# Tuning a nanobody against the UPF0122 protein XD52_0841

The starting design is a 118-residue nanobody that sits against a mostly helical face of its target, the bacterial UPF0122 protein XD52_0841. The structures and effects described here are computed predictions and have not been checked by experiment.

Target sequence: MKVDRFFVCLLIDFYGGLLTPNQREIMKLYYEDDLSLGEIAEEFGISRQAVYYTLKRGLNRLKRIEEKLGLVKRFIEHFTLFEEIKREIDAVLNGLPYESRVKLEAILGKIDGLIERGDLLV

Starting nanobody: QVQLQESGGGLVQAGGSLRLSCAGSGRTSSIIGMAWFRQAPGKEREFVSSIIFPINKTVYRDSVKGRFTIARDNAANAVYLQMNSLKPEDTAVYYCAAKDAYSPGDYWGQGTQVTVSS

Residues are numbered sequentially along each chain, without an antibody numbering scheme.

The binder's CDR2 loop lays I52, F53, P54 and I55 across a hydrophobic patch formed by target F6, C9, L10, F75 and F79. To one side, binder K57 and K65 form salt bridges with target E32 and D33. To the other, S29 in CDR1 hydrogen-bonds to target E84. From CDR3, K99 pairs with target D4, and Y102 hydrogen-bonds to target T80.

This is our first working design. Each trial mutates the current working design and is compared with it.

## Trial 1: S29L/Y102W

The binder bearing S29L/Y102W is predicted to underperform the working design. L29 lies against target E84 and R87 but cannot make the serine's hydrogen bond to E84. W102 leaves target T80 for I76 and E77, giving up another hydrogen bond. The extra bulk apparently does not repay these polar losses, and the working design stays.

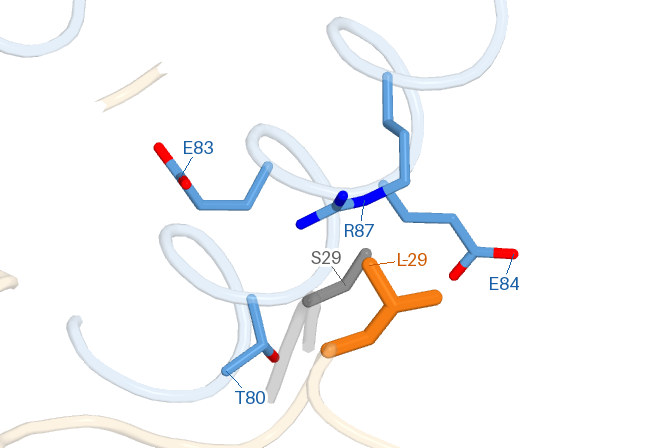
S29L near target T80, E83, E84 and R87, with the old side chain gray, the new one orange and target residues blue. Here and below, any dashes link polar atoms that lie close in one sampled model; only those that persist from model to model count as bonds in the text.

## Trial 2: G33I/F53Y/D106L

With G33I/F53Y/D106L, the binder is expected to bind about equally well. I33 and L106 both settle against target F6, and losing D106 removes a negative charge near target D4. Y53 meets target F79 as the phenylalanine did. However, the pose shifts and binder S29 loses its hold on target E83 and E84. Gains and losses may cancel, and the mutations are not kept.

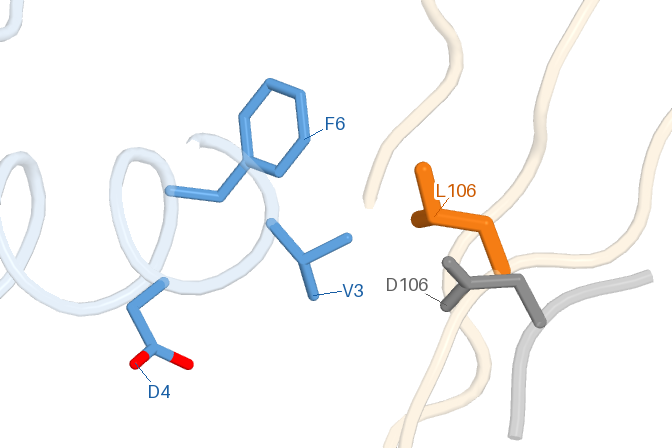
D106L beside target V3, D4 and F6.

## Trial 3: P54I/Y102F/P104A

Our model estimates that P54I/Y102F/P104A diminishes binding. I54 adds target L10 and I76 to the proline's partners, F75 and F79, but neighboring binder I55 loses F75. F102 still touches target T80 but has no hydroxyl to bond with it, while position 104 makes no lasting contact in either form. Proline restricts the backbone, so replacing P54 may cost loop shape even as it adds contact.

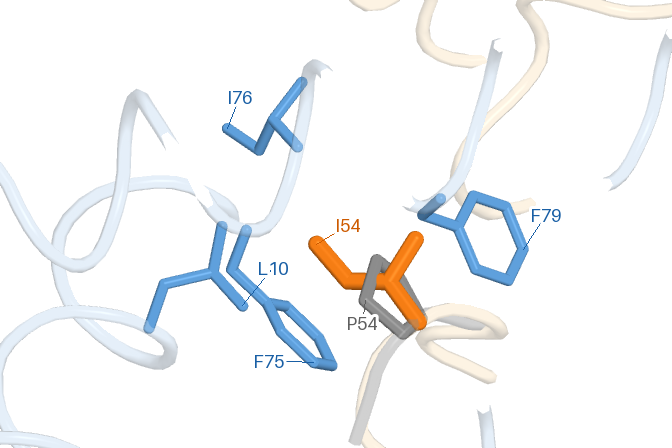
P54I among target L10, F75, I76 and F79.

## Trial 4: S29E/G33T/I55R

The S29E/G33T/I55R binder falls far below the working design in predicted binding. E29 gains a salt bridge with target R87, and T33 reaches target F6. R55, however, trades target L10 and D13 for F14, keeping only F75. Putting a long, charged side chain where isoleucine covered hydrophobic surface is a plausible cause, though the three mutations cannot be separated.

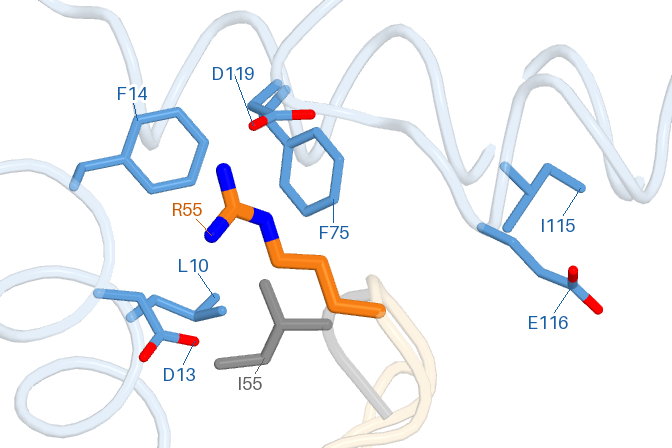
I55R with target L10, D13, F14 and F75 among the surrounding residues.

## Trial 5: S29Y/S30T/K99M

If S29Y/S30T/K99M is introduced, the binder is expected to bind worse. Y29 rests on target E83 and E84 without the serine's hydrogen bond, and T30 only grazes target T80, as S30 did. M99 keeps target F6 and adds V3, but loses the salt bridge to D4. Lysine may suit this spot because its carbon chain can lie on an aromatic ring while its tip meets an acid.

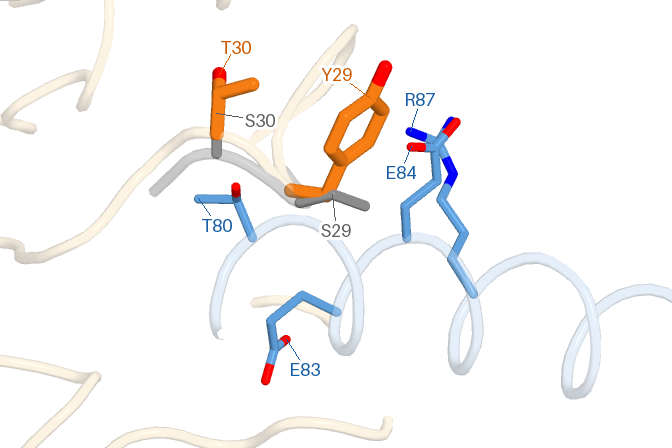
S29Y and S30T near target T80, E83, E84 and R87.

## Trial 6: S29I/I55V

The model estimates that S29I/I55V sharply weakens binding. I29 stays against target E83 and E84 but cannot hydrogen-bond through its side chain. V55, one carbon smaller than isoleucine, keeps target L10 and F75 but no longer reaches D13, which now pairs with binder K57. Other hydrophobic residues at 29 came with milder losses, which casts suspicion on the valine.

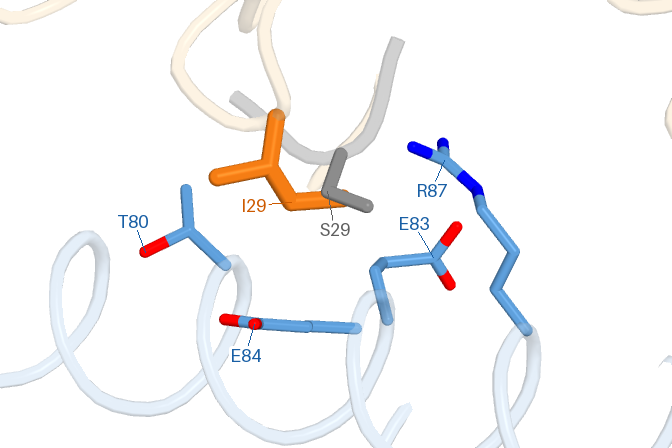
S29I near target T80, E83, E84 and R87.

## Trial 7: I55V/Y102R

The binder carrying I55V/Y102R is predicted to do much worse than the working design. V55 again falls short of target D13, and R102 finds no stable partner to replace the tyrosine's T80. Binder R61 gains a salt bridge with target D34, while K65 loses its hydrogen bond to the backbone of target D33. This large drop shares I55V with the previous one, suggesting that side-chain length matters there.

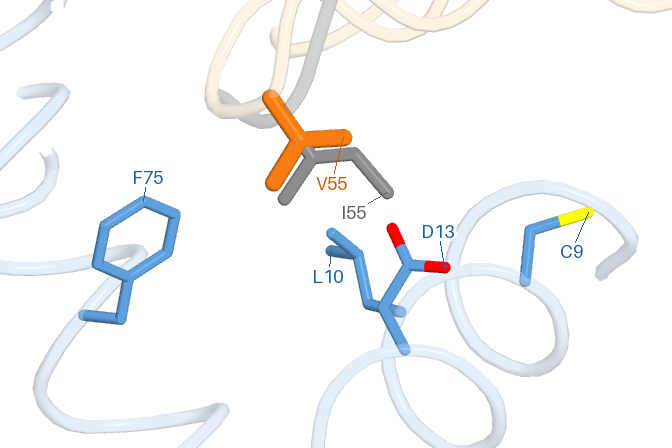
I55V beside target C9, L10, D13 and F75.

## Trial 8: S29R/I51R/V59F

With S29R/I51R/V59F, the binder is expected to bind better, and it becomes the working design. F59 keeps the valine's contact with target E32 and exchanges R5 for C9, bringing an aromatic ring to the edge of the hydrophobic patch. Binder I32 gains target F6 and I76, while binder K57 moves from target E32 toward D13.

R51 makes no steady contact, and R29 gives up the E84 hydrogen bond to sit near the like-charged target R87. Neither arginine's contacts explain the gain. F59 is the more obvious candidate, but it is not tested alone.

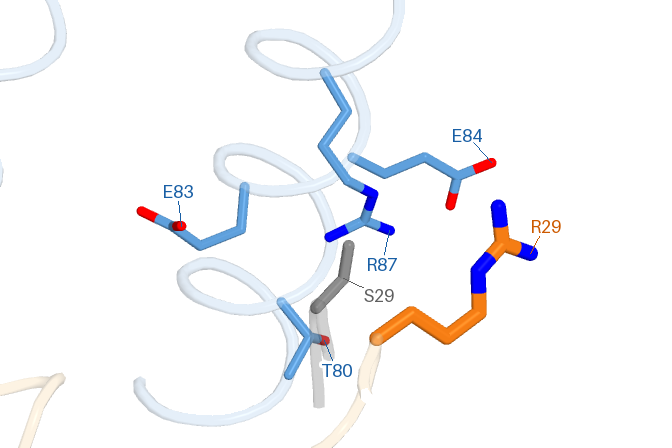
S29R near target T80, E83, E84 and R87.

## Trial 9: I32L/R51F

Our model estimates that I32L/R51F boosts binding, so both mutations carry forward into the working design. L32 touches the same target residues as the isoleucine: F6, I76 and F79. F51, like the arginine, has no lasting target contact. Nearby, binder P54 gains target I76, F53 eases away from F79, and Y102 rests on T80 without its hydrogen bond.

These contacts do not clearly explain the improvement. Position 51 was originally hydrophobic, and phenylalanine may support CDR2 from within the nanobody.

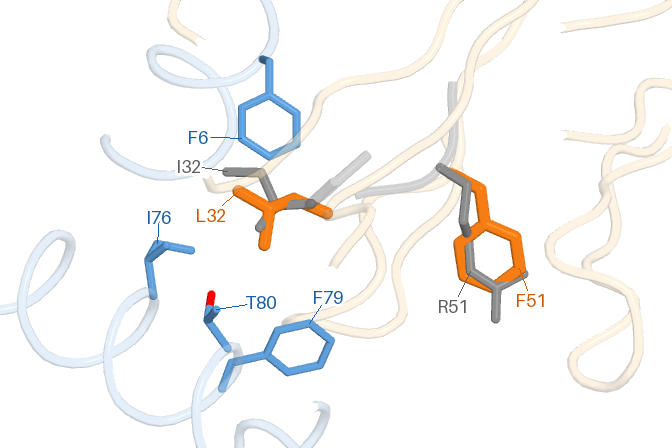
I32L and R51F with target F6, I76, F79 and T80.

## Trial 10: L32N/P54T

The L32N/P54T binder is predicted to underperform the working design by a wide margin. The model cannot place it reliably, so its new contacts are unknown. Before mutation, L32 and P54 together cover target F6, F75, I76 and F79. That surface offers little to polar side chains, which is a likely reason for the drop.

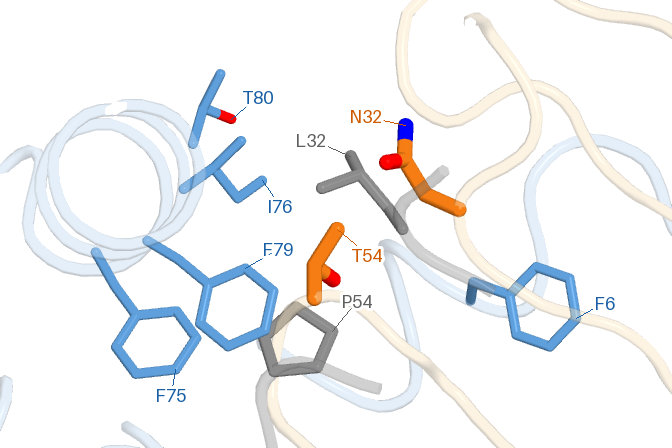
P54T and L32N with target F6, F75, I76, F79 and T80.

## Trial 11: I55V/Y102F

If I55V/Y102F is made, the binder is expected to bind far worse. V55 once more loses target D13, F102 only brushes target T80, and binder P54 loses target I76. I55V has now accompanied a large drop with three different partner mutations, so even this conservative change looks costly.

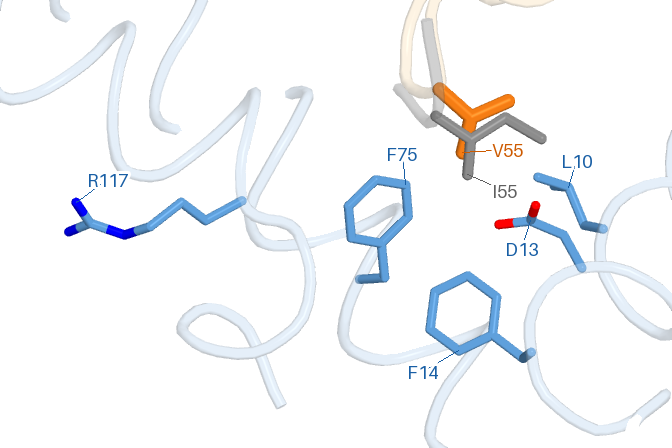
I55V with target L10, D13, F14, F75 and R117.

## Trial 12: L32I/F59Y

The model estimates that L32I/F59Y leaves binding about unchanged, and the working design stays. I32 keeps target F6, I76 and F79, and Y59 keeps target C9 and E32. Binder Y102 regains its hydrogen bond to target T80, while I52 loses C9. Both mutated sites seem to accept a close chemical relative. Undoing I32L at no evident cost also hints that R51F mattered in trial 9, although F59Y could mask a loss.

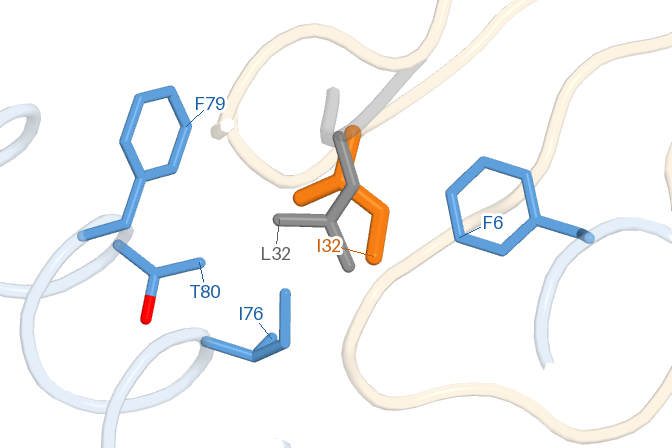
L32I against target F6, I76, F79 and T80.

## Trial 13: S30G/F53S/P54Q

The binder bearing S30G/F53S/P54Q trails the working design badly in predicted binding. G30 loses most of the serine's contact with target T80, and S53 only skims target F79, as F53 did. Q54 keeps target F75 and F79 but loses I76, and binder I55 slips off F75. Glutamine's polar tip probably suits this patch poorly, and removing the proline may loosen the loop.

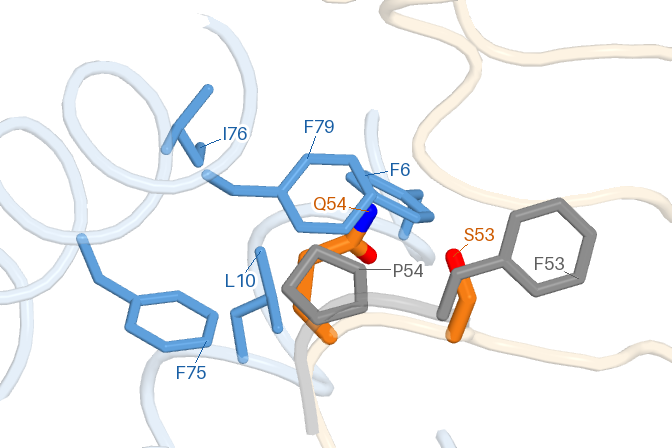
P54Q and F53S near target F6, L10, F75, I76 and F79.

## Trial 14: I52V/F59K

With I52V/F59K, binding is expected to be much weaker. The shorter V52 keeps target F6 and C9 but loses L10. K59 gives up C9 and forms salt bridges with target E32 and D33. The pose shifts, pulling binder L32 off target F6 and F79, and P54 off I76. The new charge pairs apparently cannot replace the lost hydrophobic fit.

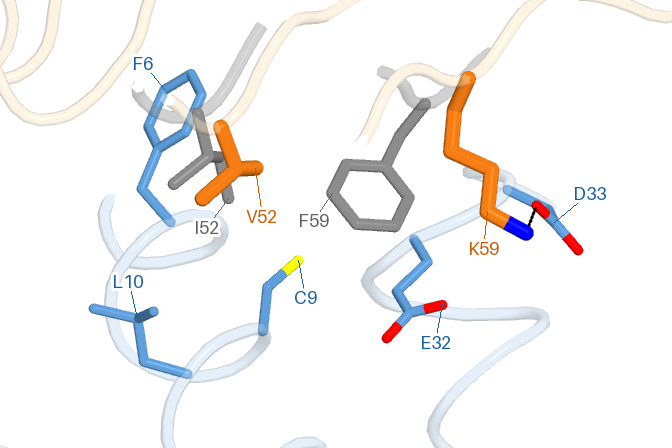
I52V and F59K with target F6, C9, L10, E32 and D33.

## Trial 15: R29S/G33V/P54E

Our model estimates that R29S/G33V/P54E greatly reduces binding, and it finds no dependable pose for this variant. In the working design, R29 hydrogen-bonds to target R87 through the backbone, G33 lies just within reach of target F6, and P54 covers target F75, I76 and F79. The original serine at 29 and a bulky residue at 33 have each appeared in well-defined complexes. That makes P54E, a charge facing hydrophobic surface, the likeliest cause.

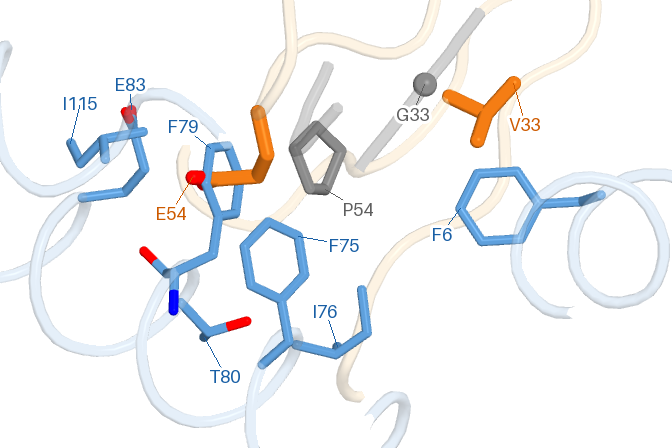
P54E and G33V, with the variant overlaid on the working design's pose, near target F6, F75, I76 and F79.

## Trial 16: R29T/F59H

The R29T/F59H binder is predicted to underperform the working design. T29 touches target R87 but lacks the backbone hydrogen bond. H59 keeps target C9 and E32, while binder P54 loses target I76. Histidine is smaller and more polar than phenylalanine and may cover this site less well, though either mutation could be responsible.

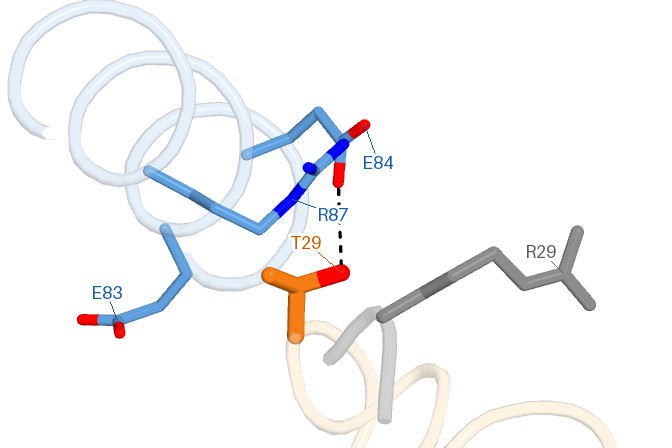
R29T near target E83, E84 and R87.

## The best design

The best design comes from trial 9 and differs from the start by S29R/I32L/I51F/V59F. It is predicted to bind better than the starting nanobody, and its interface is modelled with confidence.

Final sequence: QVQLQESGGGLVQAGGSLRLSCAGSGRTRSILGMAWFRQAPGKEREFVSSFIFPINKTFYRDSVKGRFTIARDNAANAVYLQMNSLKPEDTAVYYCAAKDAYSPGDYWGQGTQVTVSS

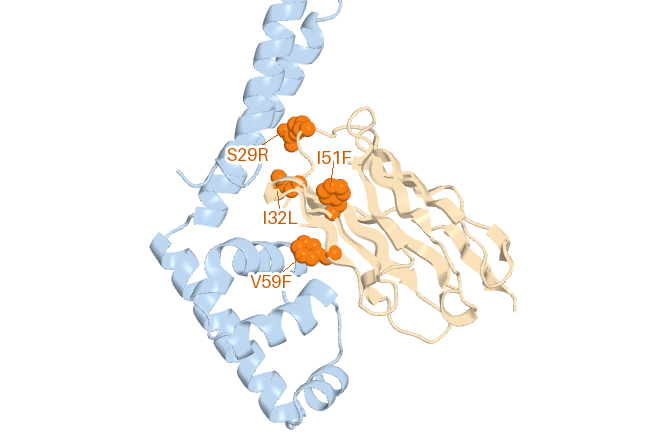
The final complex, with the target pale blue, the binder pale orange and side chains that differ from the start as orange spheres.

## What this target wants from a binder

The predictions favor close hydrophobic cover of target F6, C9, L10, F75, I76 and F79. On the binder, that means isoleucine at 52 and 55, proline at 54, leucine or isoleucine at 32, and phenylalanine or tyrosine at 59. Phenylalanine at 51 may help indirectly. Because every trial combines mutations, these preferences are inferences, best supported at 54 and 55.

Around that center, the favored design meets the target's acids with basic residues: binder K99 with D4, K57 with D13, K65 with D33 and R61 with D34. Binder Y102 rests on target T80, and no variant replacing it did as well. Arginine is retained at 29, though its own contribution is unclear.

The predictions argue against shortening I52 or I55, replacing P54, or putting polar or charged side chains on the hydrophobic patch. Extra salt bridges do not appear to make up for disturbing that fit.